# Side-chain substitutions in a minibinder against MazF

The target is the mRNA interferase MazF.

Target sequence: MPIFKQGDIVRVPFPYTDRDTRQRRPALVVSAGQIGENAALVWVVMITSAENRPSNGDVAIPDYVASGLPAPSVVRPVKIATVESRHVETIGKLSDSTVGVVLTQVRAQIEG

Starting binder sequence: MIIERITETYTIKSKEELRELLIEAVEKIEELKKKDPDDSYIITFEIEPDGKTVIVTLDIIREN

The two are predicted to dock like this:
Amino acid sequence: MPIFKQGDIVRVPFPYTDRDTRQRRPALVVSAGQIGENAALVWVVMITSAENRPSNGDVAIPDYVASGLPAPSVVRPVKIATVESRHVETIGKLSDSTVGVVLTQVRAQIEG
Amino acid sequence: MIIERITETYTIKSKEELRELLIEAVEKIEELKKKDPDDSYIITFEIEPDGKTVIVTLDIIREN
């Protein structure tokens, strides 16, 4: 019984990207649940403000309030992380259709 | 706080190679947790605009 599902919007410890070590950043779960031994890990794609400079394949989040986000945001498929599930906190969900767009963009970043 | 940060750069030719790196990251964290289970570990992949260069960063985090 997975605690986290593909499409969950979560907060994860991600101190390197914008801020010092105590920052927790929004991210999208893209694994089909927890992965690794004892289901201890998840794969996420980072979420950032829509006001930041665009990157290849950014996917706008159409209804960010309904998704649990405080501001207009994009999913950034070029930033993928492996994080420990014990440090992950669910804050919302993204629609299945938008998740599909994100996964397509992840594949496109590698192959075109 | 971050007690260690290791960054590596890879050139990949296919999404199979990206998948291999993602799987290797899972295995790396599992190894590290066996050695020091109290630390926290994050491995981040950033794909550069050329679509072939991947920057991989391991952060090891310890709470005081």

All structures and binding effects described here are computed predictions, and none comes from a measurement.

## The binder's strands and the start of its helix

The first variant, S40W with I42S, ranks level with the starting design, which remains the current lead. In the binder's second strand, W40 trades serine's hydrogen bond to the target's H87 for broader packing against P13, R22 and H87. S42 touches the target's V83 in place of P13. The gains and losses may cancel.

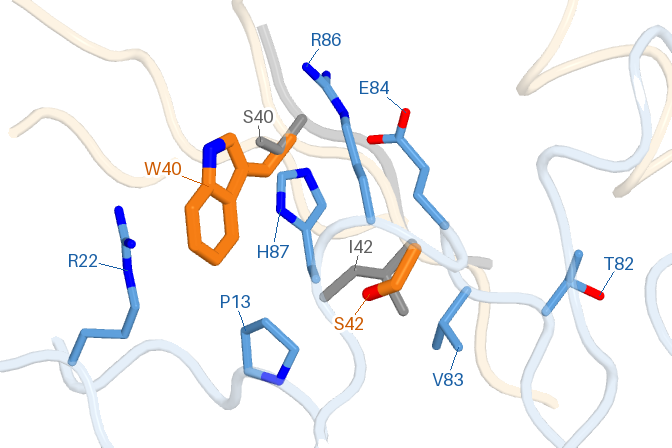
S40W and I42S near the target's P13, R22, V83 and H87, with old side chains gray, new ones orange and target residues blue. Throughout, dashed lines are the polar contacts of just the one model drawn; the description keeps to bonds found in a majority of the models.

E16K with I61M is predicted to stabilize the complex and becomes the current lead. The contacts do not explain why. Helix position 16 has no steady target contact with either charge, and M61, in the third strand, rests on the target's P15 just as isoleucine does.

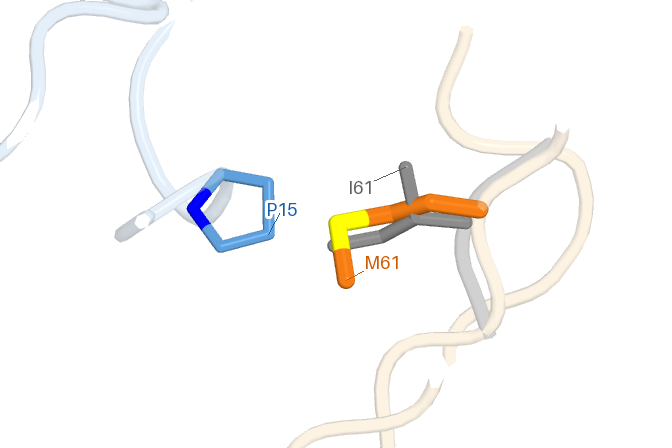
I61M beside the target's P15.

Combining R5L, L22M, I29T and I43M gives a variant that ranks lower. In the first strand, leucine cannot make R5's hydrogen bonds to the backbone of the target's P15 and Y16. On the helix, T29 keeps the target's L41 but loses T82, while M22 packs on W43, which leucine only grazes here. M43 preserves the backbone pairing with the target's T82. The losses at 5 and 29 are plausible costs, though neither is isolated.

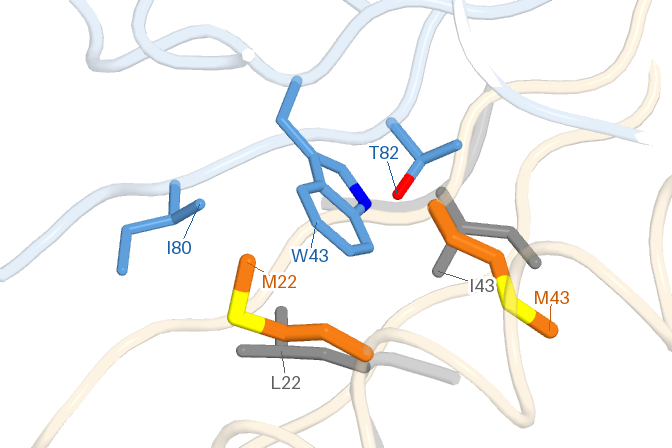
I43M and L22M with the target's W43, I80 and T82.

K15P with F45L ranks higher, and both substitutions carry forward. Proline, often comfortable at the start of a helix, keeps lysine's packing on the target's I110 and E111 and adds G112. L45 retains the backbone hydrogen bond to the target's I80 but gives up the ring's packing there, and the binder's L22 now packs on I80. The smaller side chain may let the helix settle closer, although either substitution could supply the gain.

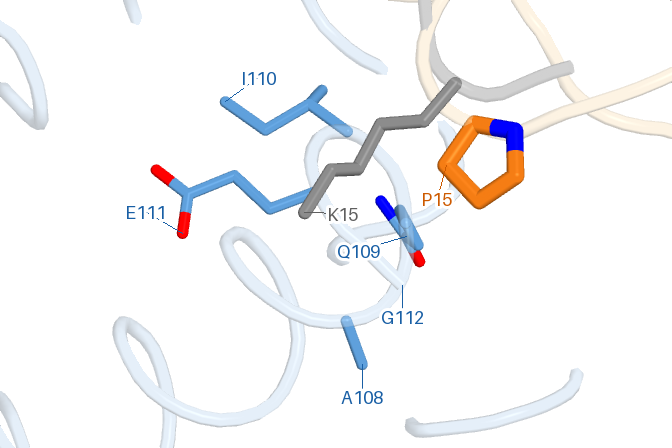
K15P beside the target's A108 through G112.

The set P15H, L18P, L45Y and E46K is predicted to destabilize the complex. H15 loses the target's I110 to G112, and P18 keeps I110 but loses Q109. A proline further into the helix may also strain its backbone. Y45 maintains the pairing with the target's I80, and K46 packs on K79, so the visible losses lie mainly on the helix.

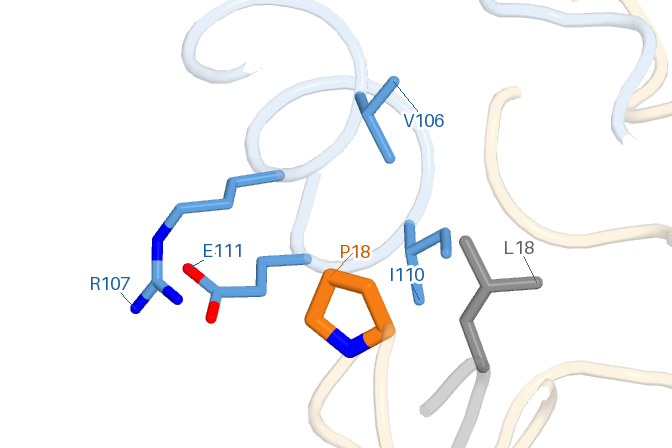
L18P near the target's V106, R107, I110 and E111, with the old binder laid onto the new pose.

## Around the target's T82 to H87

I29Q with K33A also ranks below the current lead. Q29 still packs on the target's L41 and T82, but puts a polar amide against the leucine. A33 is too short to reach the target's E84, losing both lysine's packing and its salt bridge. Escaping the like charge of the target's R86 apparently does not make up for these changes.

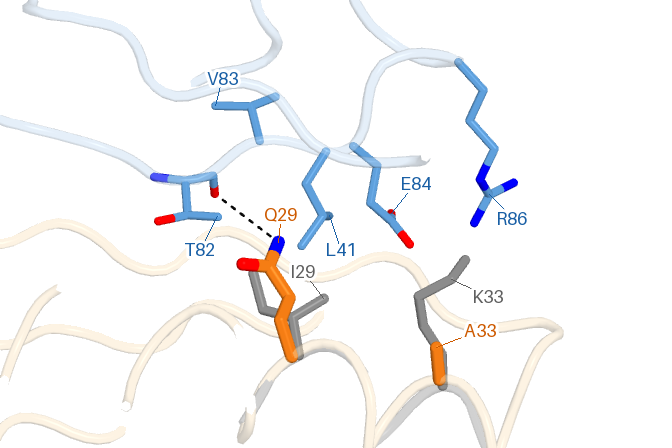
I29Q and K33A with the target's L41, T82, E84 and R86.

A variant carrying I2L, A25S, K33M and D39L is predicted to stabilize the complex and takes over as the current lead. On the helix, S25 turns alanine's glancing contact with the target's T82 into a hydrogen bond. M33 gives up the salt bridge but still packs on the target's E84, without placing a positive charge near R86. Loop residue L39 keeps its backbone hydrogen bond to the target's R86, and L2 merely brushes P15 and T17. Positions 25 and 33 offer the likeliest explanations, but the credit cannot be divided.

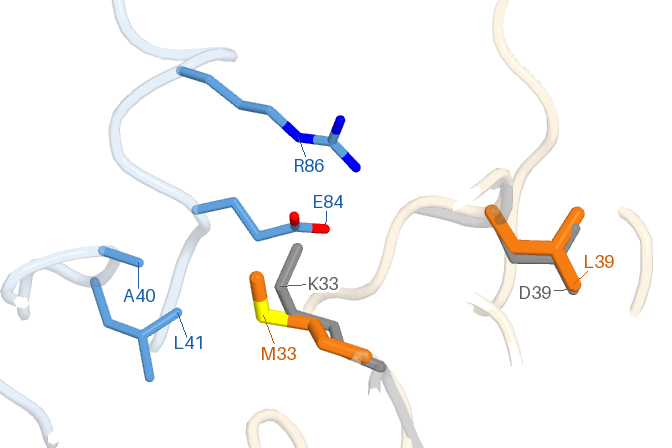
K33M and D39L near the target's A40, L41, E84 and R86.

I42N with D59L leaves the ranking essentially unchanged, and the current lead stays. N42 loses packing on the target's A81, keeps V83 and hydrogen bonds to the backbone of P13. In the third strand, L59 packs on the target's F14 where aspartate lies against P15. This looks like an even exchange of contacts.

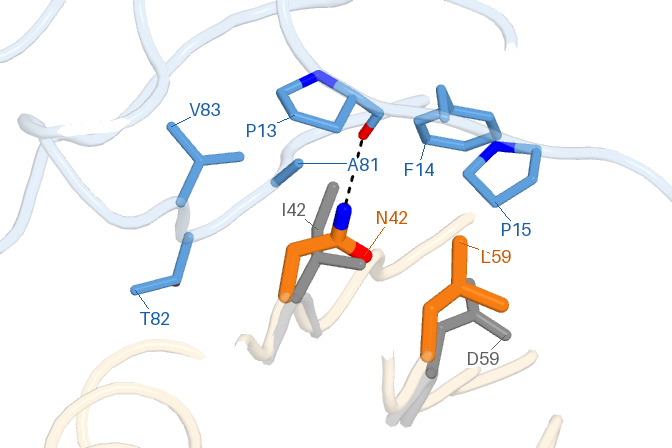
I42N and D59L with the target's P13 to P15 and A81 to V83.

I29V with S40G makes no clear difference to predicted stability. V29 keeps the target's L41 and loses T82, while G40 gives up the hydrogen bond and packing with H87. Both contacts therefore seem dispensable here. Threonine at 29 also loses T82, so any cost it carries may have more to do with its polarity.

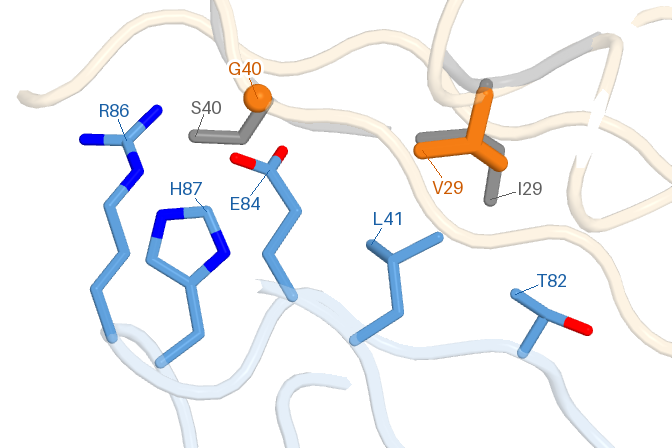
I29V and S40G near the target's L41, T82, E84, R86 and H87.

## The helix face and the paired strand

Together, L22I, I47V, D59G and E63R rank lower. I22 still meets the target's W43 but no longer reaches I80. V47 keeps its backbone pairing and packing with the target's V78 but loses Q109. G59 scarcely touches the target's P15, and R63 exchanges packing on H87 for a like charge near R86. Thinner packing and repulsion could both contribute.

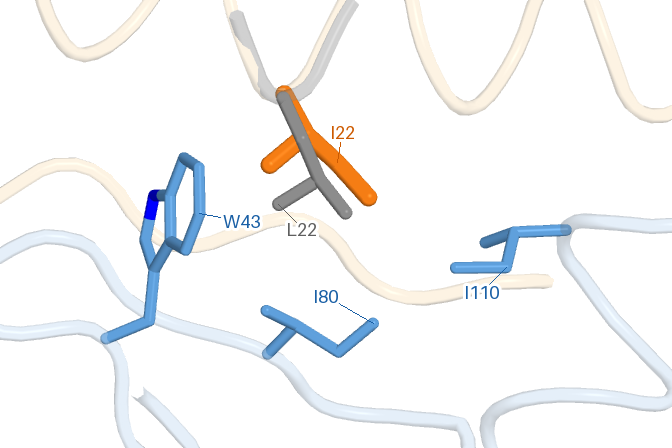
L22I with the target's W43, I80 and I110.

L22F with S25Y is predicted to destabilize the complex severely. F22 still packs on the target's W43 and I80, but Y25 loses the hydrogen bond to T82 and finds no steady replacement. Along the helix, the binder's P15, V26 and I29 lose the target's G112, L41 and T82, respectively. Such scattered losses suggest that the added aromatic bulk pushes the helix out of place.

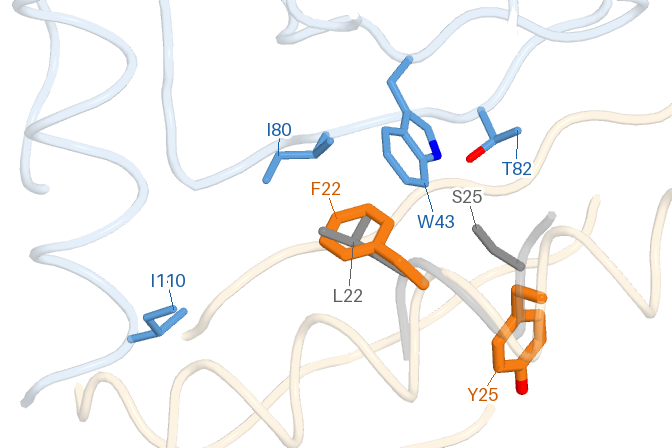
L22F and S25Y with the target's W43, I80, T82 and I110.

The combination R5Y, K16L, S40H and I43H ranks lower. H40 packs on the target's P13 and H87 and hydrogen bonds to R22 and H87, but Y5 loses arginine's hold on Y16. Position 16 stays peripheral. H43 keeps the backbone pairing with the target's T82, though its polar ring may fit poorly, since the binder's L22 and I42 lose the target's I80 and A81. The richer contacts at 40 do not rescue the variant.

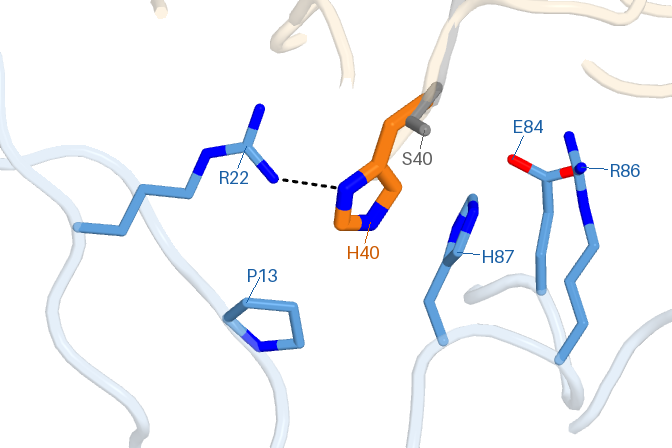
S40H with the target's P13, R22, E84, R86 and H87.

M33R with T44I ranks alongside the current lead and is not kept. R33 packs on the target's E84 and restores a salt bridge, but also returns a positive charge to the neighborhood of R86, so attraction and repulsion may offset. In the second strand, I44 keeps the target's K79 and exchanges A81 for F14.

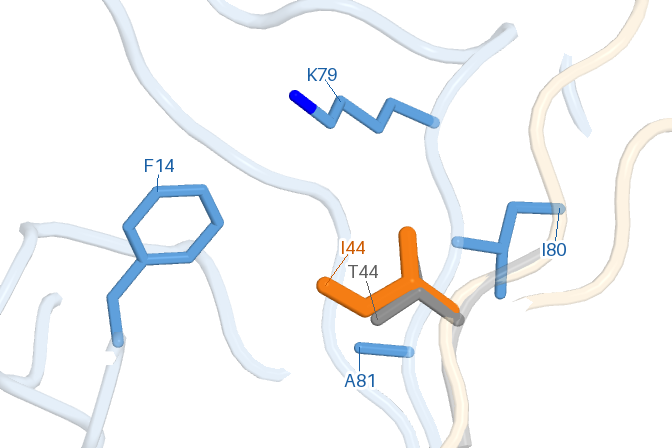
T44I near the target's F14, K79, I80 and A81.

K34W with E46R has little predicted effect. W34 drops lysine's salt bridge to the target's E37, and R46 loses glutamate's packing on K79, only skimming V78. Neither interaction appears essential, as is common for charged contacts at the edge of an interface.

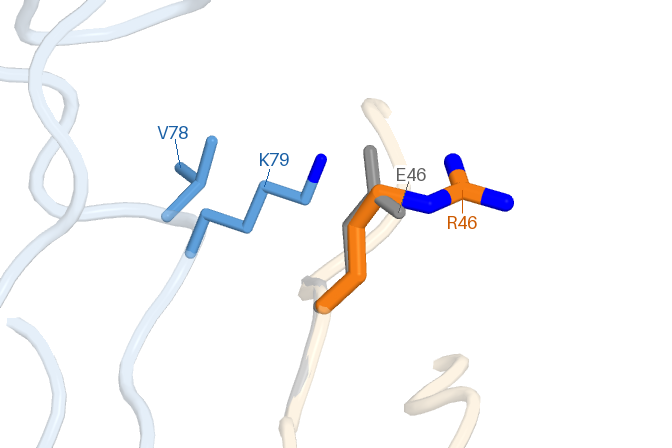
E46R beside the target's V78 and K79.

With L2Y, L22R, E30L and L39M, the ranking falls steeply. The binder's R22 keeps the target's W43 but loses I80, and brings a charge into a hydrophobic patch, probably a major cost. The binder's P15 and L18 also lose packing at the target's C-terminal end. L30 trades a hydrogen bond to the backbone of the target's E37 for wider packing on G36, E37 and L41. Y2 has no steady contact, and M39 keeps its backbone bond to the target's R86.

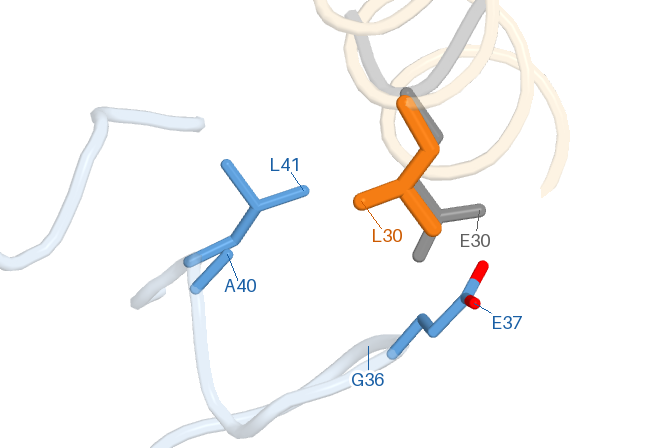
E30L with the target's G36, E37, A40 and L41.

## From the target's E84 across its sheet

L2I with M33R neither raises nor lowers the ranking appreciably. I2 packs on the target's P15, which leucine only brushes. R33 again forms a salt bridge with the target's E84 while sitting near R86, supporting the idea that a positive charge brings little net benefit here.

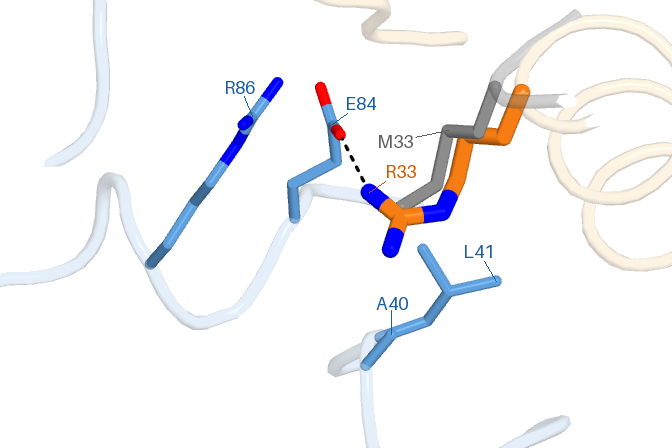
M33R near the target's A40, L41, E84 and R86.

Predicted stability is also about the same with M33I and Y41F. I33 packs on the target's E84 as methionine does. The second strand's hydrogen bond from position 41 to the target's E84 comes from the binder's backbone, so it survives removal of the tyrosine hydroxyl.

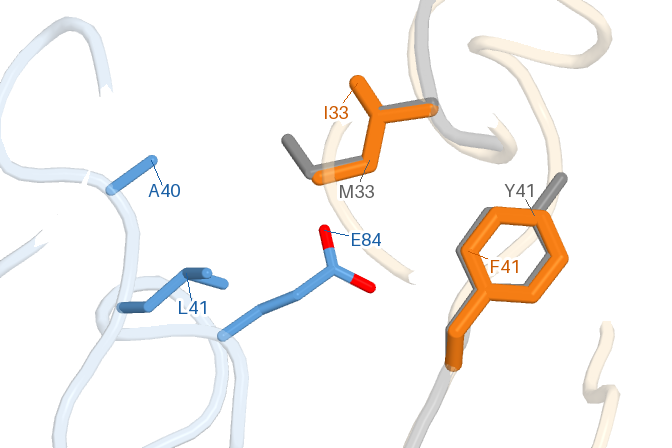
M33I and Y41F with the target's A40, L41 and E84.

R5L, M33H, T44W and I47Y together rank far lower. W44 spreads over the target's V12, P15, M46 and K79 to A81, but the binder's I29, I42 and M61 lose the target's L41, A81 and P15, respectively, suggesting that the ring displaces existing packing. L5 trades the target's Y16 for P15, H33 trades E84 packing for a hydrogen bond to R86, and Y47 keeps V78 but loses Q109. Any of these could add to the drop.

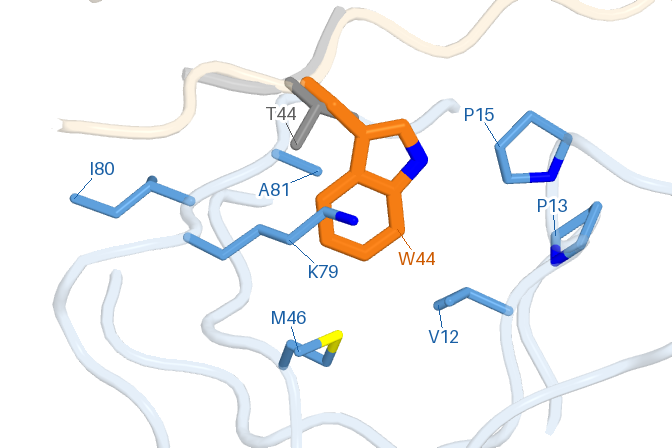
T44W with the target's V12, P15, M46, K79, I80 and A81.

L22I, E30K, I42S and E63S are predicted to destabilize the complex substantially. I22 again loses the target's I80, S42 loses A81, and S63 hardly touches H87. K30 packs on the target's E37 but loses the hydrogen bond to its backbone, and the binder's K34 loses its salt bridge there. I42S is tolerated alongside S40W, so the drop may stem from the helix substitutions or from accumulated losses.

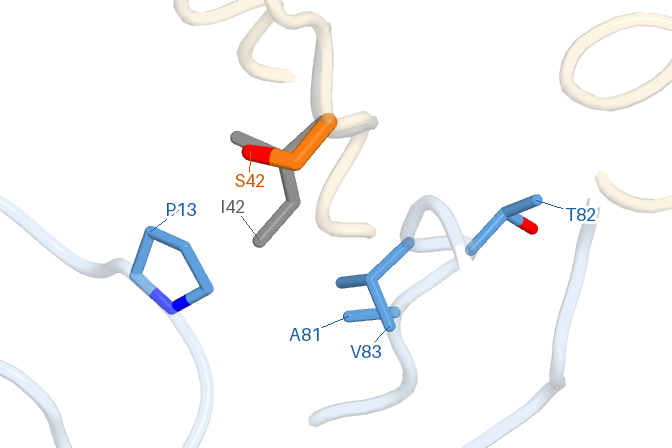
I42S near the target's P13, A81, T82 and V83.

## What MazF asks of a binder

The best design overall carries I2L, K15P, E16K, A25S, K33M, D39L, F45L and I61M. It ranks far higher than the start, and its interface is predicted with confidence.

Final binder sequence: MLIERITETYTIKSPKELRELLIESVEKIEELMKKDPDLSYIITLEIEPDGKTVIVTLDIMREN

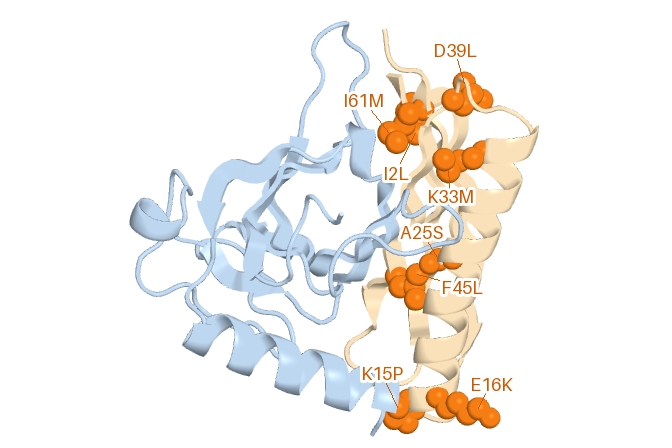
The final complex, with the target pale blue, the binder pale orange and side chains that differ from the start as orange spheres.

The predictions favor a strand paired along the target's edge, with binder positions 43, 45 and 47 making backbone hydrogen bonds to the target's T82, I80 and V78. These bonds persist even in lower-ranking variants, so side-chain fit seems to separate the designs. Moderate aliphatic residues are favored at all three positions, with I47 also reaching the target's Q109.

On the adjoining helix, the favored pattern is P15 and L18 against the target's C-terminal end, leucine at 22 spanning W43 and I80, a small hydrogen-bonding serine at 25 facing T82, and aliphatic residues at 26 and 29 against L41. Position 33 accepts methionine, isoleucine or arginine beside the target's E84. Outside the helix, R5 is worth keeping for its contact with the target's Y16, while binder positions 34, 40, 42 and 46 appear more forgiving.

The predictions argue against replacing L22, crowding positions 25 or 44 with large aromatics, putting proline at 18, or making 29 polar. Because substitutions come in groups, these preferences remain inferences, and the most consistent is that every variant altering the binder's L22 ranks lower.